Engineer: How does a nanobody grip helices where greasy patches sit among charged side chains? That is the problem on this reactive intermediate/imine deaminase from Pseudomonas.

The target is: MAGNQTGAIQLISTANAAAPGGHYAQAVVHQGVLYVSGQLPIRADGVHSADQSFEVQAAIALDNLVAILGAAGRSTRDLLKVTVYVAGIEHWPAFDQIYARYLGEHRPARAVVPVPALHHGYLIEIEAMALATG

The starting nanobody is: QVQLVESGGGLVQVGGSLRLSCVVSGSDISGANVGWYRQAPGKRREMVADIIFGTGIEYAGSVKGRFTISRDNAKKTSYLQMNNVKPEDTGVYYCRLTRDGQYWGQGTQVTVSS

Predicted structure:
Amino acid sequence: MAGNQTGAIQLISTANAAAPGGHYAQAVVHQGVLYVSGQLPIRADGVHSADQSFEVQAAIALDNLVAILGAAGRSTRDLLKVTVYVAGIEHWPAFDQIYARYLGEHRPARAVVPVPALHHGYLIEIEAMALATG
Amino acid sequence: QVQLVESGGGLVQVGGSLRLSCVVSGSDISGANVGWYRQAPGKRREMVADIIFGTGIEYAGSVKGRFTISRDNAKKTSYLQMNNVKPEDTGVYYCRLTRDGQYWGQGTQVTVSS
Repeated sequence: MAGNQTGAIQLISTANAAAPGGHYAQAVVHQGVLYVSGQLPIRADGVHSADQSFEVQAAIALDNLVAILGAAGRSTRDLLKVTVYVAGIEHWPAFDQIYARYLGEHRPARAVVPVPALHHGYLIEIEAMALATG
Repeated sequence: QVQLVESGGGLVQVGGSLRLSCVVSGSDISGANVGWYRQAPGKRREMVADIIFGTGIEYAGSVKGRFTISRDNAKKTSYLQMNNVKPEDTGVYYCRLTRDGQYWGQGTQVTVSS
């Protein structure tokens, strides 16, 4: 086997998604699974969007997720599980519309969870798991 | 496979205009986010303009009122019309398509001269 990939934890990093704001990686890979850290609607260039509409925030968070998947050689078609935190359940219908356009016909396991607040006053945060090899 | 090819870059005088084009092959663009990003020497790549499904068009503050993003879904083409260009607009311009994946073009150089 070229390289030792079955026992090691591999870190994933890309300049095309928001840099980590704390003690975590954008994603890690272990035993064929990619674990993507929660993505806030911070653009890859560091610009915050907390004053933007929910729809813009959701698109930025999803763009970050897609960029991280791409850094691992994957796309949304490789998603296994998506967990979405929303500050306000009233955002569910708008999220579902936007989310579907990124996923097309692919339907990973999903939860959308209302929360009292998110860091920096954001309306949405997205974490995910995906296939790491294929 | 999805490929993006930018064209239309070059030298333009301060106050002038330039139109960038991005032709997409291997994917339909009607259901995707399309955008333009730029990178000046020694700086990080920044968003210039995005067309975002469900929310419309977003521009960086530095280009608002001067640049216009558009698309022609039938031609699978995204455009960036750059008017009243300034020296700070100099850089490599990349088109981006995001849907199930994130796809970038090779970049096209825009140089604004006084």

Analyst: It has to cover nonpolar surface while giving buried polar groups partners. Structures and outcomes here are all computed, with no affinity measured. Numbering is sequential along each chain, and mutations always refer to the binder.

Engineer: In CDR3, D100 hydrogen-bonds to target T76, including backbone to backbone. What does D100G do?

Analyst: It is predicted to impair binding severely. No reliable pose emerges, perhaps because glycine loosens the backbone that pairs with the target.

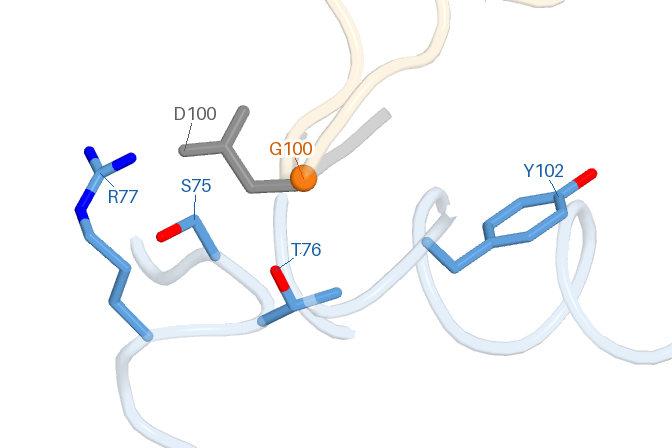
D100G near target T76 and R77, with the old side chain gray, the new one orange and target residues blue. Each close-up shows one of several predicted models, with close polar atoms joined by dashes; the text counts only contacts that most of the models share.

Engineer: E58 in CDR2 rests against target V56. And E58L?

Analyst: The modelled interaction gets stronger, and this becomes the parent sequence. Leucine keeps that contact, probably suiting a valine better than a carboxylate does.

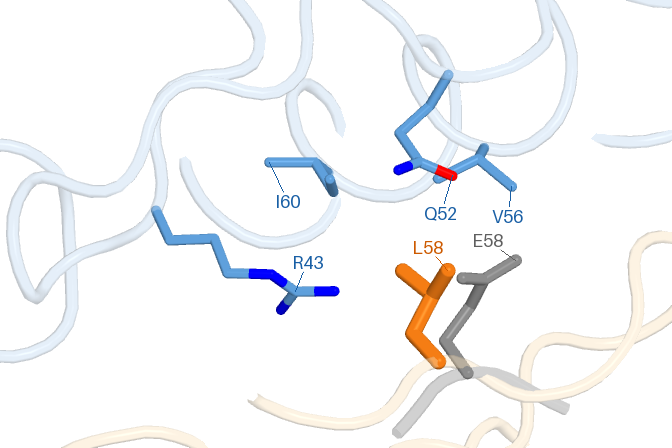
E58L beside target R43, Q52, V56 and I60.

Engineer: G31 in CDR1 only grazes target R101. What about G31N?

Analyst: The prediction is essentially unchanged, so the parent stays. Asparagine also just brushes that arginine.

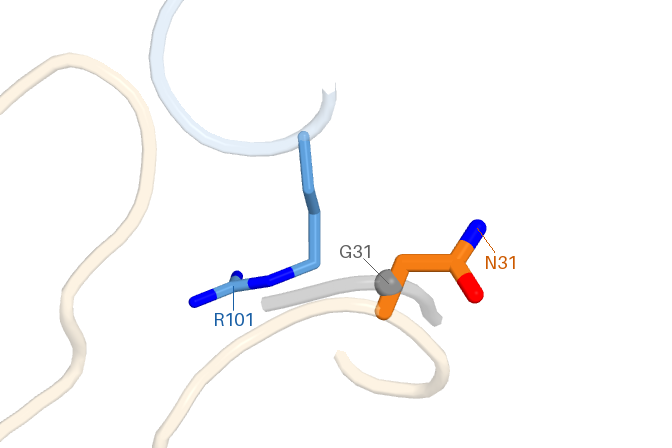
G31N near target R101.

Engineer: L58 sits on target V56. How does L58F fare?

Analyst: It scores below the parent. The ring touches target R43, Q52, V56 and I60, but binder E46, T55 and W104 lose contacts. Its bulk may shift the whole nanobody.

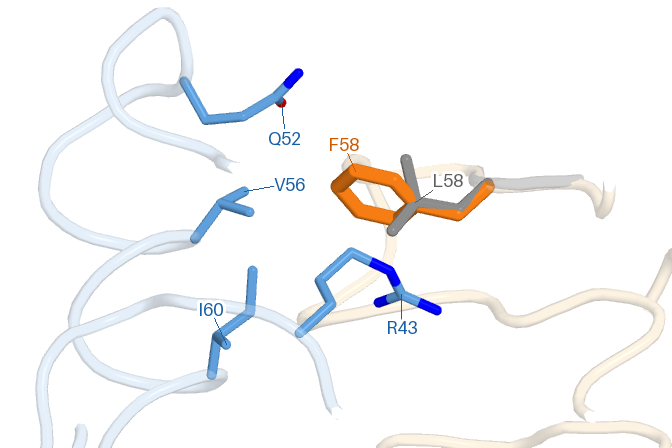
L58F among target R43, Q52, V56 and I60, with the old binder laid onto the new pose.

Engineer: N33 in CDR1 hydrogen-bonds to target D63 and Y102. What happens with N33I?

Analyst: The design is expected to be a far weaker binder, with no dependable pose. Isoleucine's side chain cannot make either bond, which likely matters.

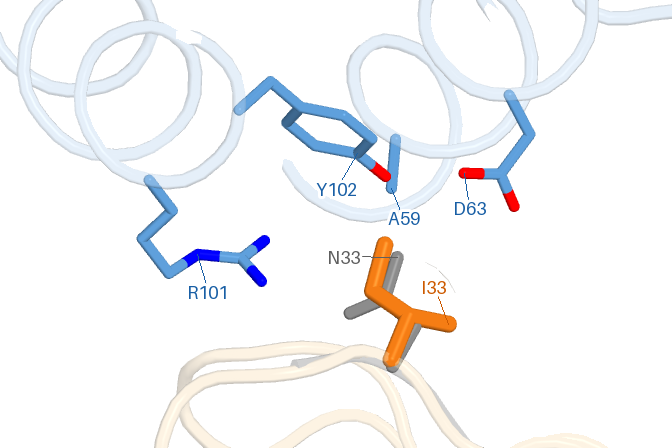
N33I, laid onto the earlier pose, near target D63 and Y102.

Engineer: Take F53A, L58E, T98V and R99G together. In CDR2, F53 lies against target R101, with a backbone hydrogen bond, and L58 meets target V56. In CDR3, T98 contacts target V66, which R99 skims.

Analyst: The modelled interaction gets much weaker. A53 still touches target R101 but loses the bond, E58 and G99 make only glancing contact, and V98 meets target D63, V66 and Y102. L58E undoes an earlier gain, though no single mutation can take the blame.

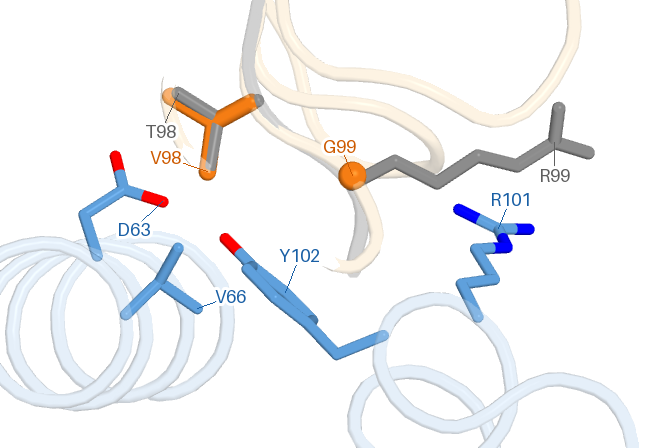
T98V and R99G near target D63, V66, R101 and Y102.

Engineer: Back at G31, on the fringe of target R101, what about G31S?

Analyst: It is predicted to be harmless but no better, and is not kept. Serine hardly reaches the target either, suggesting a peripheral position.

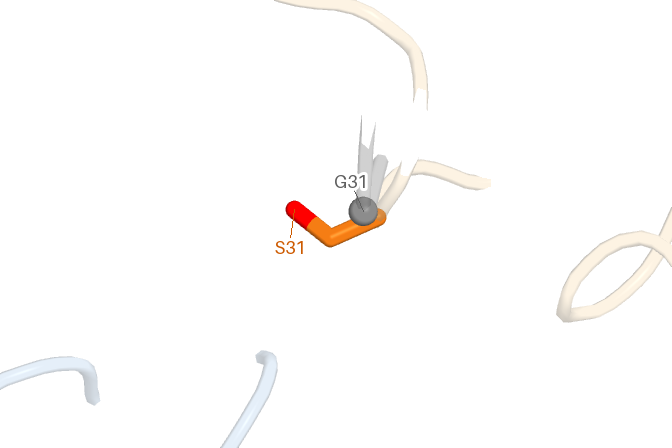
G31S, with no target residue close enough to draw.

Engineer: T98 leans on target V66. And T98N?

Analyst: That scores far below the parent. Asparagine hydrogen-bonds to target D63 instead of covering V66. The new bond apparently cannot repay the lost nonpolar contact.

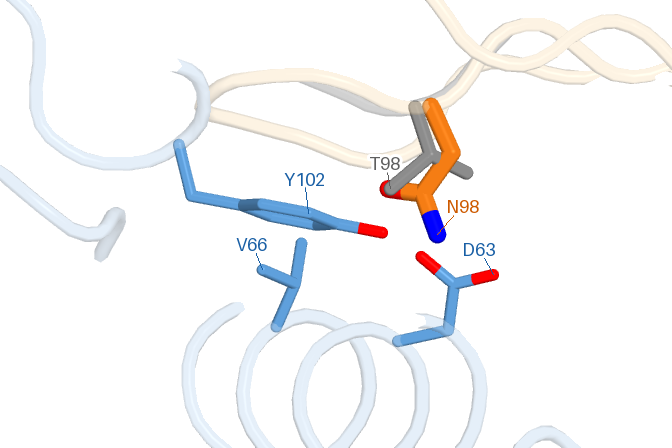
T98N beside target D63, V66 and Y102.

Engineer: Consider L58N, R99V, G101Y and Q102L. L58 contacts target V56, Q102 in CDR3 contacts target A67, and R99 and G101 skim the area around target V66.

Analyst: The combination is predicted to impair binding. Y101 reaches target R74 and S75, L102 touches target N16 and A67, and V99 stays marginal. N58 trades target V56 for R43, and binder M47 loses that arginine. These losses may outweigh the gains, but the effects are entangled.

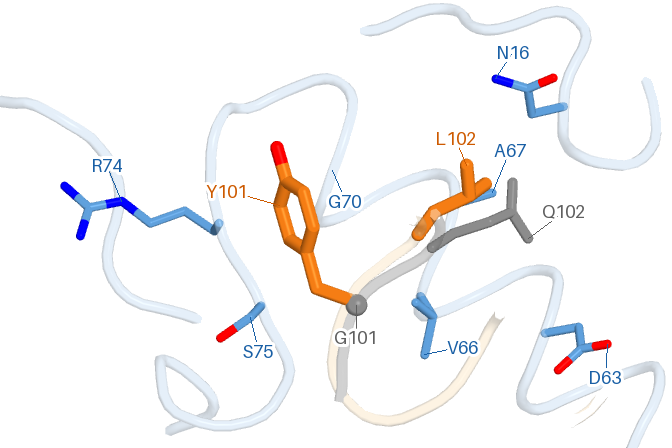
Q102L and G101Y near target N16, A67, R74 and S75.

Engineer: R96 in CDR3 forms a salt bridge with target D63. What does R96L do?

Analyst: The modelled interaction gets weaker. Leucine finds no steady partner, and binder I52 and L58 lose their packing. The bridge probably helps seat the nanobody.

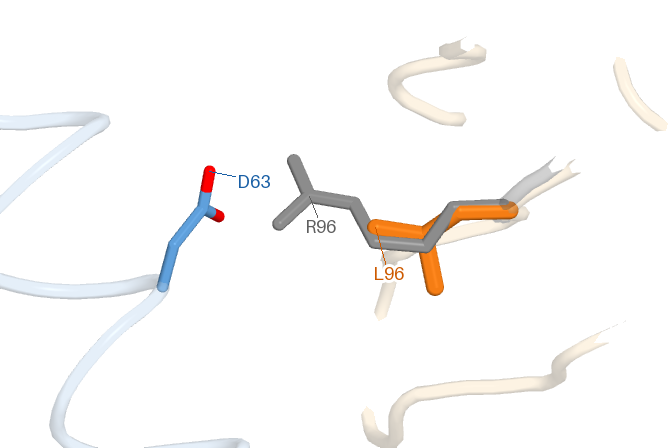
R96L near target D63.

Engineer: T55 in CDR2 lies against target E55. How about T55I?

Analyst: It is predicted to improve binding and joins E58L in the parent sequence. Isoleucine keeps that contact and reaches target I98, plausibly burying more nonpolar surface.

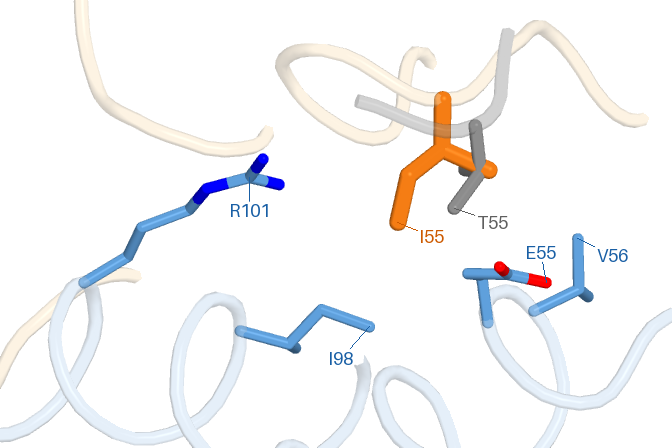
T55I beside target E55, V56, I98 and R101.

Engineer: What if N33, bonded to target D63 and Y102, undergoes N33E?

Analyst: That is predicted to be very harmful, and the pose becomes uncertain. Glutamate is longer, lacks the amide's hydrogen-bond donor and would put negative charge beside target D63.

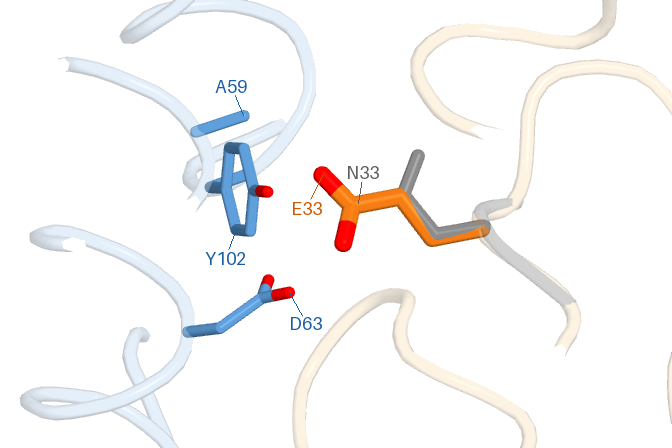
N33E, laid onto the earlier pose, near target A59, D63 and Y102.

Engineer: Now G31E, L58E, D100T and Q102I. G31 has no steady contact, L58 meets target V56 and Q102 meets target A67. D100 bonds to target T76 and, in this parent, forms a salt bridge with target R77.

Analyst: This design scores far below the parent. T100 keeps only the backbone pairing, I102 touches target V66 and A67, E58 stays on target V56, and E31 finds no partner. Their separate costs are unresolved here.

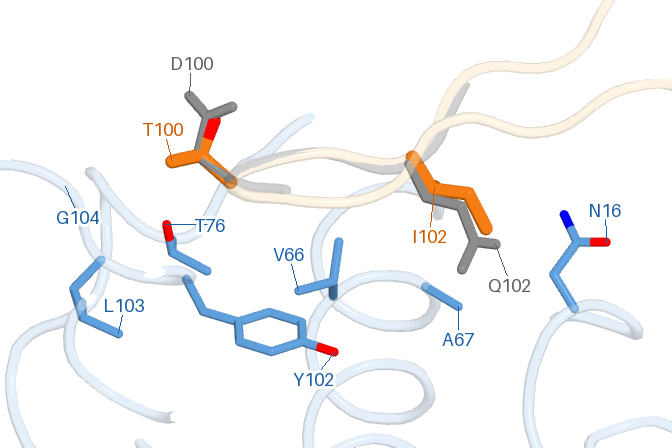
D100T and Q102I near target V66, A67 and T76.

Engineer: I55 covers target E55 and I98. What about I55N?

Analyst: A much weaker binder is expected. Asparagine touches target E55 and V56 but leaves I98, supporting the idea that this spot rewards a nonpolar side chain.

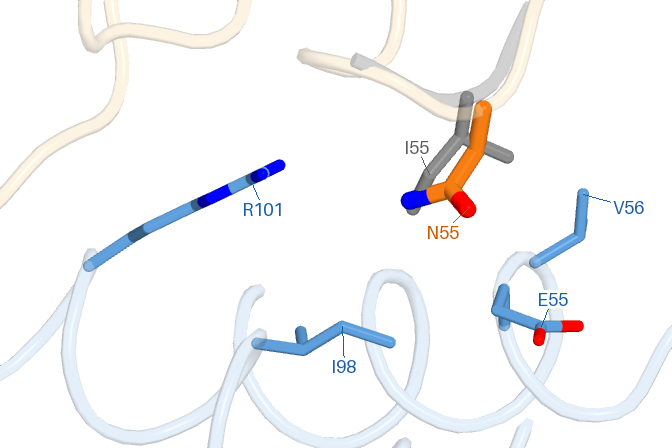
I55N beside target E55, V56 and I98.

Engineer: And N33F, at the residue bonded to target D63 and Y102?

Analyst: The modelled interaction weakens sharply. The ring lies against target A59, I98 and R101, but both bonds vanish, as does binder F53's bond to target R101. All three substitutions suggest a need for a small, neutral hydrogen-bonding group.

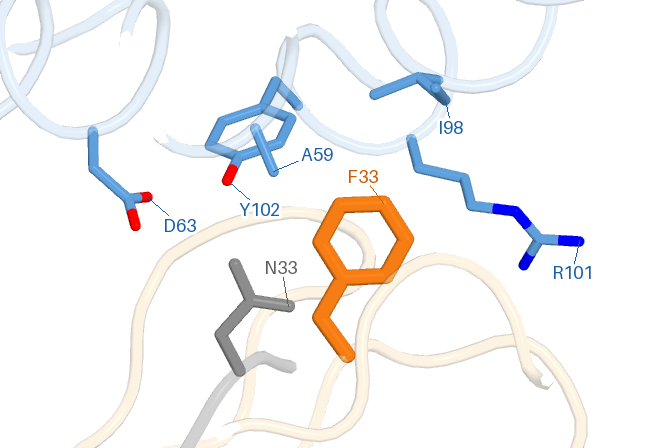
N33F among target A59, D63, I98, R101 and Y102.

Engineer: Q102 rests on target A67. What does Q102I do alone?

Analyst: It is predicted to be very harmful, although isoleucine touches both target V66 and A67. The contacts don't explain this; branching next to the backbone may fit poorly.

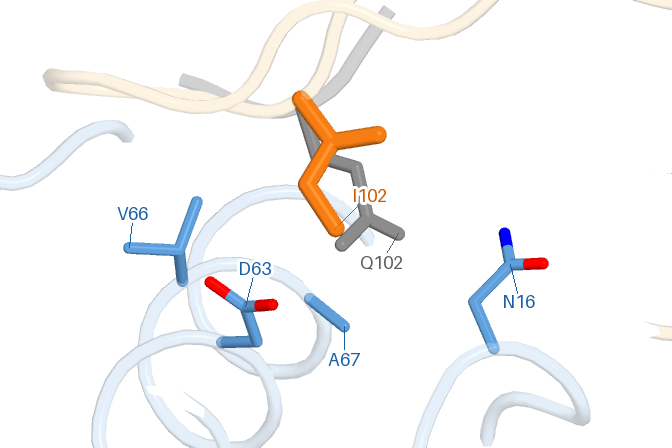
Q102I near target N16, V66 and A67.

Engineer: Take T98V, D100T, G101A and Q102L. T98 contacts target V66, D100 bonds to target T76 and R77, G101 skims target V66 and S75, and Q102 contacts target A67.

Analyst: Together they score above the parent, and all four carry forward. V98 and L102 keep their positions' contacts, T100 retains the backbone pairing without the salt bridge, and A101 stays marginal. Framework W104 gains a hydrogen bond to target N16. A less polar loop may suit this patch, but the credit belongs to the set.

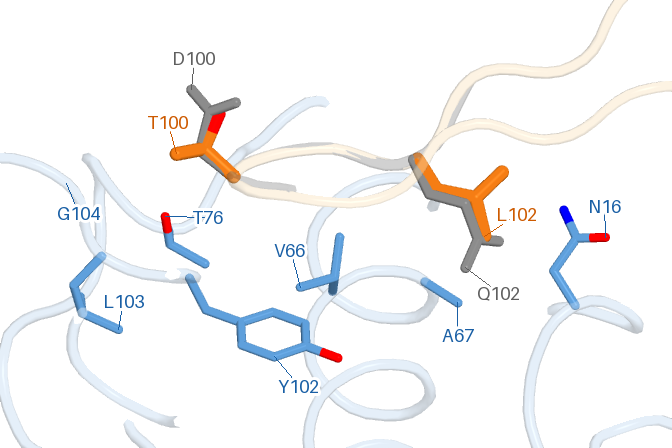
D100T and Q102L near target N16, V66, A67 and T76.

Engineer: T100 pairs with the backbone of target T76. And T100H?

Analyst: Predicted binding is about the same, so threonine stays. Histidine keeps the pairing, adds hydrogen bonds to target T76 and the Y102 backbone, and touches target R77 and L103. Why these bring no gain is unclear.

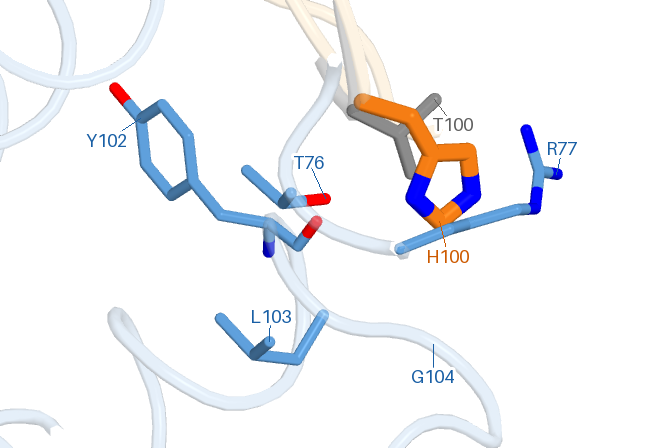
T100H beside target T76, R77, Y102 and L103.

Engineer: Which design comes out best overall?

Analyst: The one with T55I, E58L, T98V, D100T, G101A and Q102L. It has a confidently modelled interface and is expected to be a much stronger binder than the start.

Its sequence is: QVQLVESGGGLVQVGGSLRLSCVVSGSDISGANVGWYRQAPGKRREMVADIIFGIGILYAGSVKGRFTISRDNAKKTSYLQMNNVKPEDTGVYYCRLVRTALYWGQGTQVTVSS

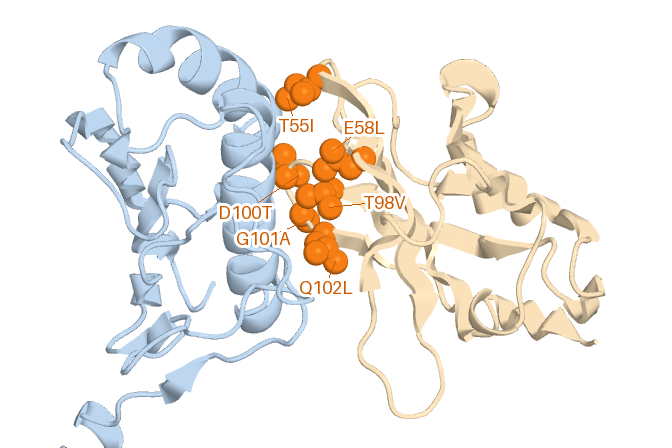
The final complex, with the target pale blue, the binder pale orange and side chains that differ from the start as orange spheres.

Engineer: So what does this target want from a binder?

Analyst: The predictions favor a polar center, with binder N33 bonding to target D63 and Y102, and binder R96 bridging to target D63. Around it they favor aliphatic side chains: I55 on target I98, L58 on target V56 and, as part of a set, V98 and L102 on target V66 and A67. Binder position 100 should keep its backbone paired with target T76, as aspartate, threonine and histidine do, while position 31 tolerates serine or asparagine.

They argue against replacing binder N33 or R96, and against glycine at 100, asparagine at 55 or 98, phenylalanine at 58 and isoleucine at 102. Extra contacts alone are a poor guide to predicted binding.